Mutational analysis of a minibinder against a DUF2262 protein

The target was a DUF2262 domain-containing protein from Brachyspira hampsonii.

Target sequence: MNIKKTVTDFLIDKQCLELAQEWVITNEQIDENTYKNQSGELITIPIKEEDFFNAIYIDTILIDFDEDETRPDTTLHILFEPDYFKHHSLIIYIDGERNIEYGDIAG

Starting binder: SNHFYLTLPDYDEDDPSGATITITGVRASDDFIDKLFDLLFGEDEDDEDVKVIVKNVLKFLREYLPGFDESAAESEVAEL

Co-folded model of the target and the binder:
């Protein structure tokens, strides 16, 4: 199972690439299409799908087991390098039936 | 700068519903993450006891995360 691709495809389907662009443009603009985030990383818009995929990493995995189910509920905290979301993570939930839900932005 | 952090709540053999595993700050390969999720959501393990799944996950983590610790404390290297 390719989790990074699955997470990326899910987040793109939930329009999180567009959300990332909305957050990026609130940073310091240094050129027509280039912004500087809080860490000093440069981000050029539009963010392409390949850029979004390459930026994602899974920072935190919470695995929650329940006696009434054979499969755990899983929570993923997603961060980005370069950082699109001002040190906030995207939260996703994967239940025991492999249903994926977008949670929220947390920081 | 990478810290392996793992919490396991009070595991009760008679009631494993409180078992939570948290993995934080791990620079894990895509292969590690894929294998972990195969253990969690494997297609052929439809009738397994949750205790068996927990044991398999912990065995896997001990094998692939040298700093893994089963307590809620900070990660410490444990030789098995």
């Amino acid at each position: 199972m390719n989790i990074k691709k699955t997470v990326t495809d899910f987040l793109i389907d939930k329009q999180c690439l567009e959300l990332a662009q909305e957050w990026v443009i609130t940073n310091e603009q240094i050129d027509e299409n280039t912004y500087k985030n809080q860490s000093g990383e440069l981000i050029t818009i539009p963010i392409k799908e390949e850029d979004f995929f390459n930026a994602i990493y899974i920072d935190t995995i919470l695995i929650d087991f329940d006696e009434d189910e054979t499969r755990p509920d899983t929570t993923l905290h997603i961060l980005f390098e370069p950082d699109y979301f001002k040190h906030h993570s995207l939260i996703i939930y994967i239940d025991g039936e492999r249903n994926i839900e977008y949670g929220d932005i947390a920081g | 700068s990478n810290h392996f952090y793992l919490t396991l709540p009070d595991y009760d053999e008679d009631d494993p519903s409180g078992a939570t595993i948290t993995i934080t700050g791990v620079r894990a390969s895509d292969d590690f993450i894929d294998k972990l999720f195969d253990l969690l959501f494997g297609e052929d393990e439809d009738d397994e006891d949750v205790k068996v799944i927990v044991k398999n996950v912990l065995k896997f983590l001990r094998e692939y995360l040298p700093g893994f610790d089963e307590s809620a404390a900070e990660s410490e290297v444990a030789e098995l």

All structures and binding effects were computed from models of the complex, and none was measured.

The first mutant changed Asp34 to Trp in helix 1 of the starting binder, the initial template. Asp34 had rested against target Met1 and Asn2 and hydrogen-bonded to the backbone of Ile3. With tryptophan in place, the binder was predicted to bind worse. Trp34 still touched Met1 and Asn2 but lost the hydrogen bond, which suggested that this site at the start of a target helix preferred a small acceptor to a bulky ring.

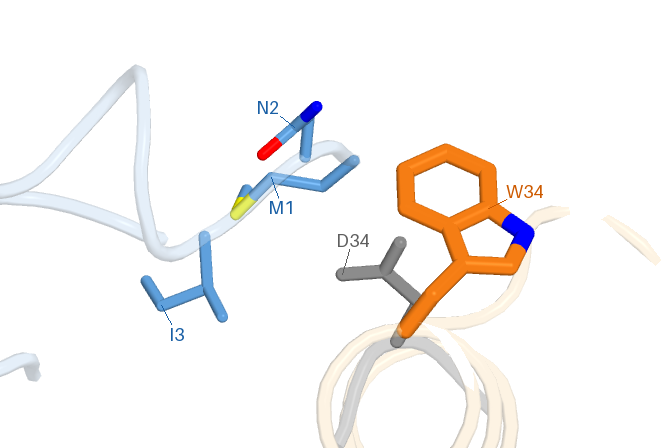
Binder Asp34 (gray) to Trp (orange), with target Met1, Asn2 and Ile3 in blue. Throughout, dashed lines are the polar contacts of just the one model drawn; a bond that most other predictions lack is treated as absent in the text.

Leu39 to Ala shortened a helix 1 residue that only grazed target Arg71. Bearing this substitution, the binder was expected to bind less strongly. Ala39 made no persistent contact, and backbone hydrogen bonds from binder Phe41 and Gly42 to target Arg98 and Arg71 were rearranged or lost. The leucine may have helped position the end of the helix.

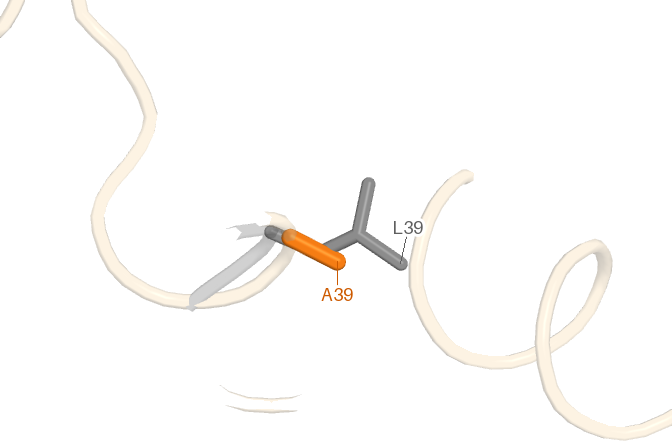
Binder Leu39 to Ala, with no target residue near enough to show.

Phe37 to Val removed a helix 1 ring that lay against target Ile3, Thr74 and Leu76. Modelled with the target, the mutant appeared to be a weaker binder. It could not be placed reliably, so its contacts were unknown. Valine was probably too short to cover this largely nonpolar patch, and it also suits helices poorly.

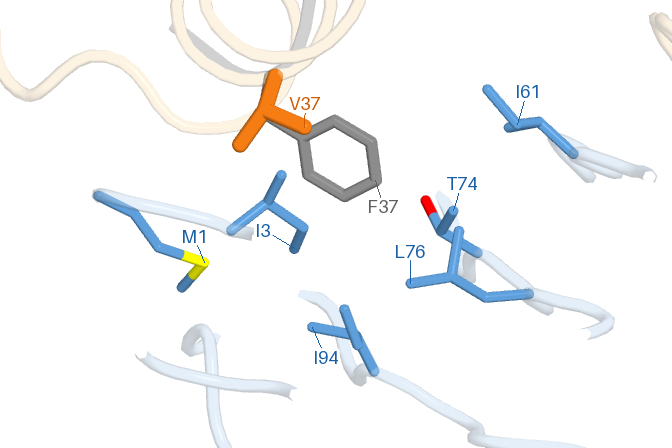
Binder Phe37 to Val, with target residues including Ile3, Thr74 and Leu76.

Gly25 to Leu added a side chain in the loop after strand 2, where the backbone hydrogen-bonded to that of target Asp59. After this mutation, the binder was predicted to hold on about as tightly as the template, which was retained. Leu25 kept the bond and reached target Ile58, but binder Ile33, Leu36 and Leu40 lost some packing, possibly cancelling the gain.

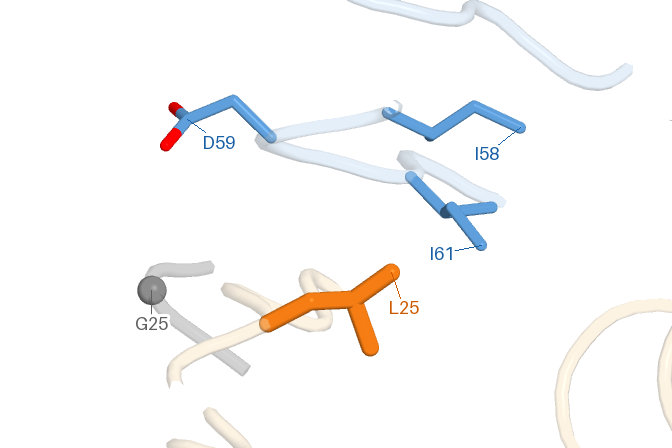
Binder Gly25 to Leu, with target Ile58, Asp59 and Ile61.

Leu40 to Trp enlarged a helix 1 residue seated against target Ile63 and Pro72. Grafting it onto the template greatly loosened the predicted grip. No dependable binding arrangement emerged, perhaps because a space that fitted leucine could not accommodate an indole ring.

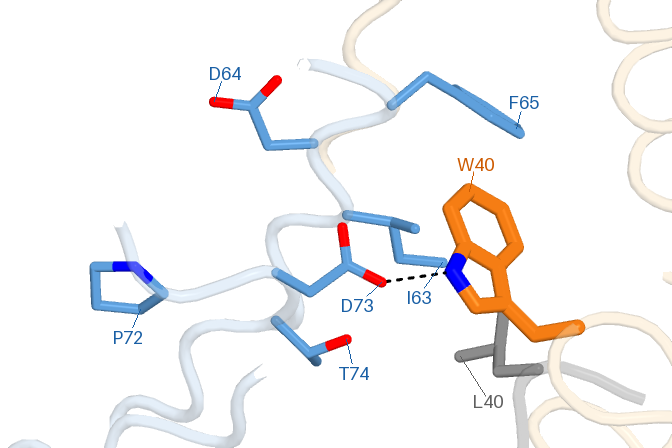
Binder Leu40 to Trp, with target residues including Ile63, Phe65 and Pro72.

Asp14 to Glu lengthened a loop residue that had no lasting contact with the target. With glutamate in place, computed binding was about the same, and the mutation was not kept. Glu14 also stayed clear of the target, consistent with a conservative change outside the interface.

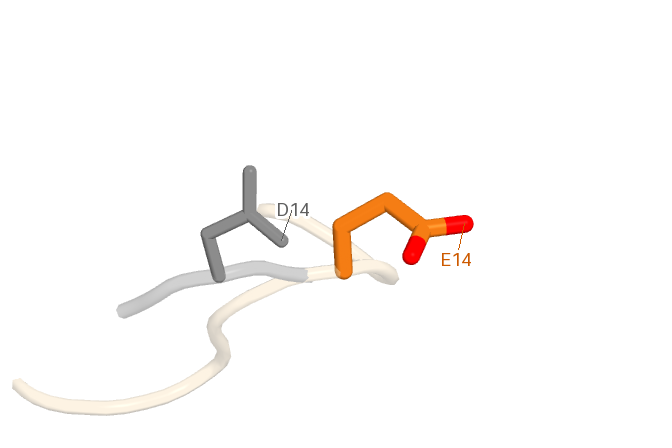
Binder Asp14 to Glu, with the old binder overlaid on the new pose and no target residue near enough to show.

Glu43 to Leu removed a charge from a loop position that brushed target Arg71 and Arg98. Bearing leucine, the binder was predicted to bind with essentially unchanged strength, and the template stood. Leu43 only skimmed target Arg71 and Pro72, probably burying too little surface to matter.

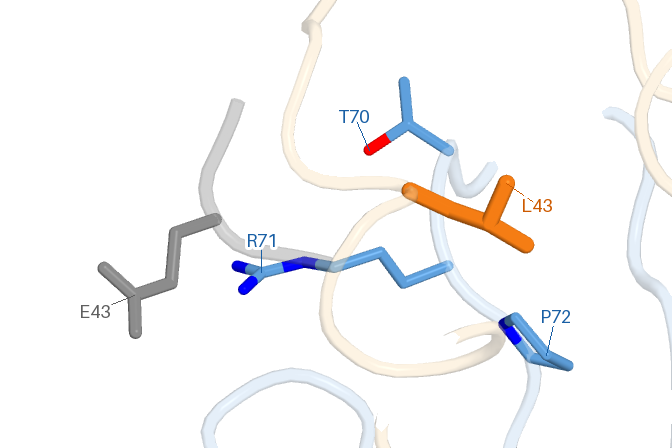
Binder Glu43 to Leu, with target Thr70, Arg71 and Pro72 and the old binder overlaid on the new pose.

Ile33 to Thr placed a smaller, polar residue in helix 1, where isoleucine had touched target Ile3 and Ile58. In the modelled complex, the mutant seemed no different as a binder and was not adopted. Thr33 retained only the Ile3 contact, implying that the one with Ile58 contributed little.

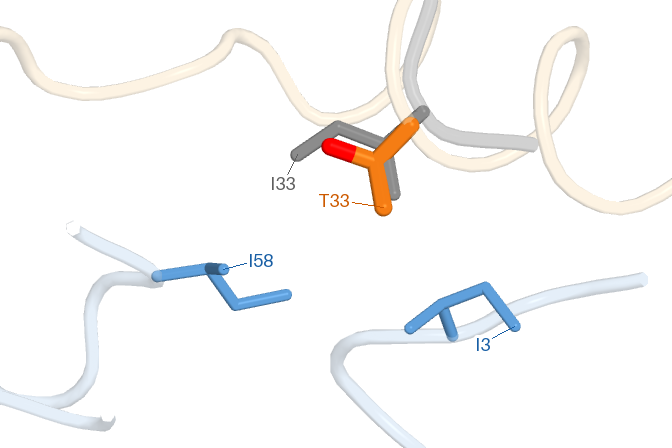
Binder Ile33 to Thr, with target Ile3 and Ile58.

Asp34 to Asn neutralized the helix 1 residue that touched target Met1 and Asn2 and bonded to the Ile3 backbone. After this change, the binder was expected to hold on about as tightly as the template, so aspartate stayed. Asn34 hydrogen-bonded to the backbones of Met1 and Ile3. Together with the tryptophan mutant, this suggested that compact size and hydrogen bonding mattered more here than charge.

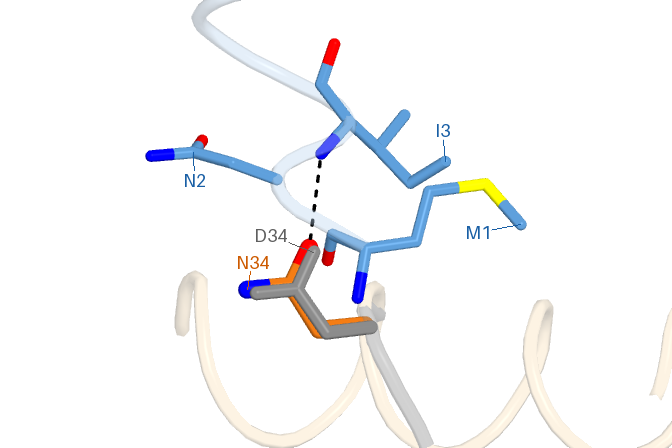
Binder Asp34 to Asn, with target Met1, Asn2 and Ile3.

Val54 to Phe enlarged a helix 2 residue in contact with target Phe65. Adding it to the template improved the predicted grip, and the mutant became the new template. Phe54 met the same partner, probably with a broader contact between the two aromatic rings. Elsewhere, binder Ser17 gained a hydrogen bond to the target Glu67 backbone, and binder Thr20 and Thr24 reached target Leu62 and Thr60, although binder Ile53 no longer touched Phe65.

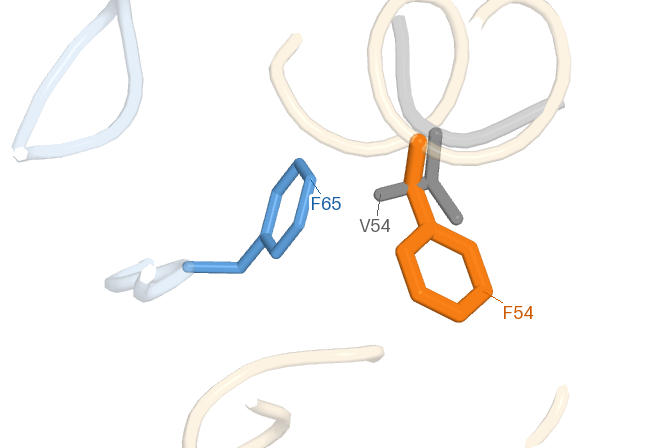
Binder Val54 to Phe, with target Phe65.

Leu36 to Phe introduced a ring in helix 1, where leucine lay against target Ile61 and Ile63. With phenylalanine in place, the binder was predicted to bind worse than the template. Phe36 kept both partners, so the contacts offered no clear explanation, though the rigid ring may have fitted these branched side chains less well.

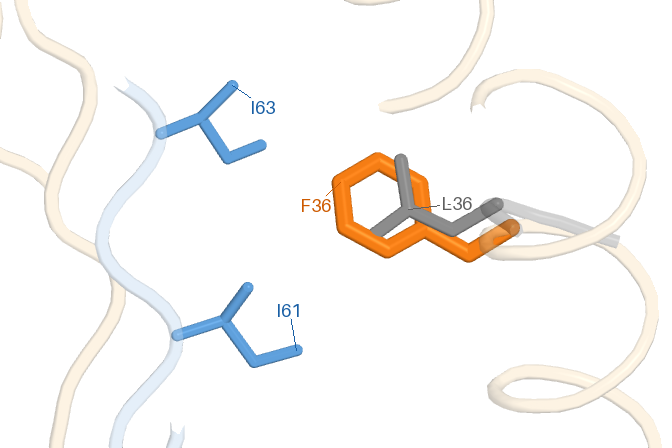
Binder Leu36 to Phe, with target Ile61 and Ile63.

Gly25 to Lys altered the loop residue whose backbone paired with target Asp59. Bearing lysine, the binder was predicted to bind more strongly, and Lys25 joined Phe54 in the template. The backbone bond persisted, while binder Ile23 and Val26 gained packing against target Ile61 and Asp59. Because leucine had made little difference on the earlier template, simply replacing glycine seemed insufficient. A positive charge near the acidic Asp59 may have helped, although Lys25 formed no salt bridge.

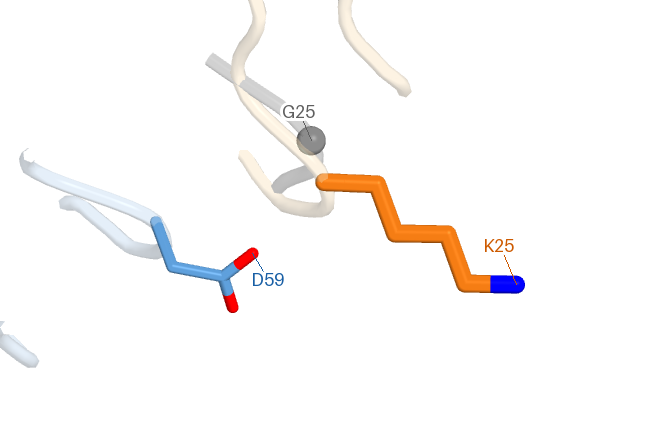
Binder Gly25 to Lys, with target Asp59.

Pro16 to Val replaced a loop proline that lightly touched target Phe65. Modelled in the complex, this mutant appeared to bind more weakly than the template. Val16 settled against Phe65 and made a backbone hydrogen bond to target Glu67, but binder Ser17, Ile23 and Asp34 lost some packing. The stiffness of proline may have been worth more than the added contacts.

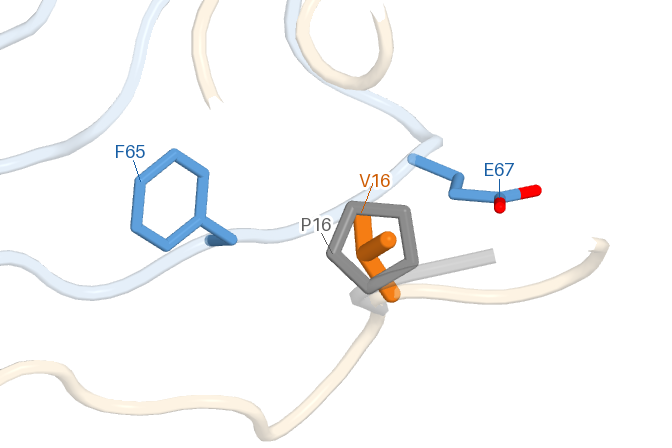
Binder Pro16 to Val, with target Phe65 and Glu67.

Glu43 to Asp shortened the loop residue in marginal contact with target Arg71 and Arg98. After this mutation, the binder was predicted to hold on more loosely than the template. Asp43 formed a salt bridge with Arg98, while binder Ile23 lost contact with target Ile61. The cause was unclear, but since leucine had been tolerated, the shorter side chain may have strained the loop where charge offered little benefit.

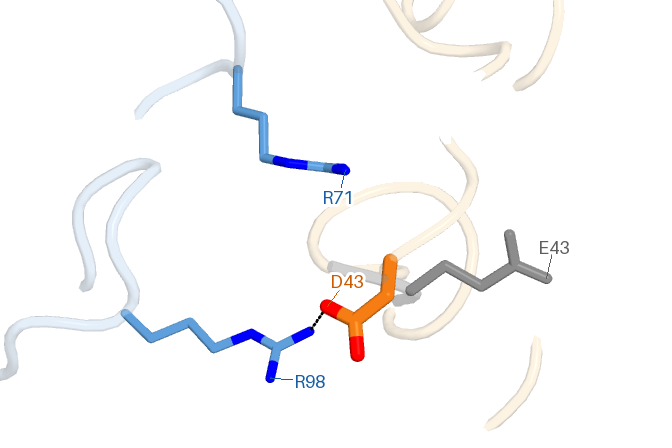
Binder Glu43 to Asp, with target Arg71 and Arg98.

Asp15 to Thr removed a negative loop charge lying near the likewise negative target Glu67. Introducing it into the template loosened the computed grip. Thr15 had no stable target contact, binder Ser17 lost its hydrogen bond to the Glu67 backbone, and binder Thr20 and Ile23 lost some packing. Aspartate may have shaped the loop in a way that outweighed any repulsion.

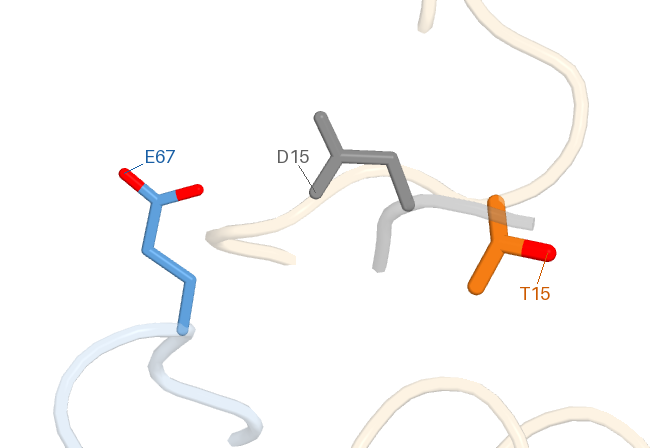
Binder Asp15 to Thr, with target Glu67.

Glu45 to Lys reversed the charge of a loop residue that had formed a salt bridge with target Arg71 in the starting design but had no persistent contact in the template. Bearing this substitution, the binder was expected to bind less strongly. The Lys45 backbone hydrogen-bonded to Arg71, and binder Asp46 paired with target Arg98, but binder Ile23, Asp34 and Phe41 lost some packing. A positive charge was plausibly unwelcome beside these arginines.

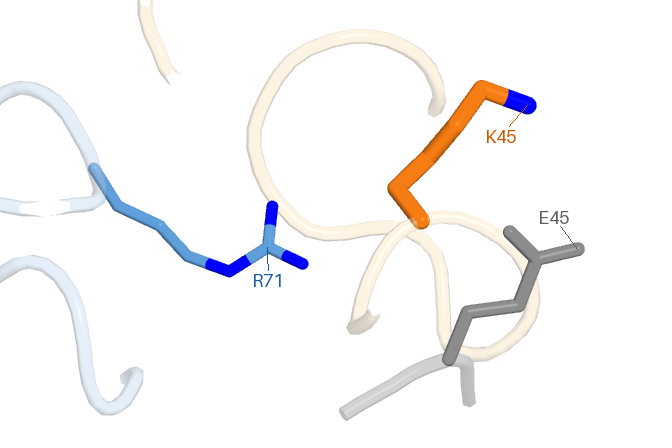
Binder Glu45 to Lys, with target Arg71 and the old binder overlaid on the new pose.

The best design carried Val54 to Phe and Gly25 to Lys. Its interface was modelled with confidence, and it was predicted to bind far better than the starting binder.

Final binder: SNHFYLTLPDYDEDDPSGATITITKVRASDDFIDKLFDLLFGEDEDDEDVKVIFKNVLKFLREYLPGFDESAAESEVAEL

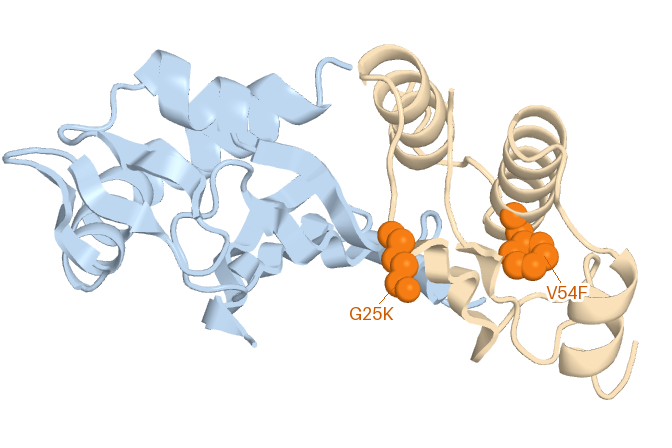
The final complex, with the target in pale blue, the binder in pale orange, and binder Lys25 and Phe54 as orange spheres.

Overall, the predictions favored a binder whose backbone, from Gly18 to Val26, paired with the target strand from Asp59 to Phe65, with nonpolar side chains covering the adjacent surface. On the binder, they favored aromatic rings at position 54, against target Phe65, and at position 37, against target Ile3, Ile61, Thr74 and Leu76. They also favored leucine at positions 36 and 40 near the target's strand isoleucines, a small hydrogen-bond acceptor at 34 for the target's amino-terminal backbone, and lysine at 25 beside target Asp59.

The changes to avoid in the binder, according to the models, were aromatic bulk at 34, 36 and especially 40, smaller side chains at 37 and 39, and a positive charge at 45 near the target arginines. The predictions also favored keeping binder Asp15 and Pro16 and not shortening Glu43, even where a replacement removed a repulsion or added a contact.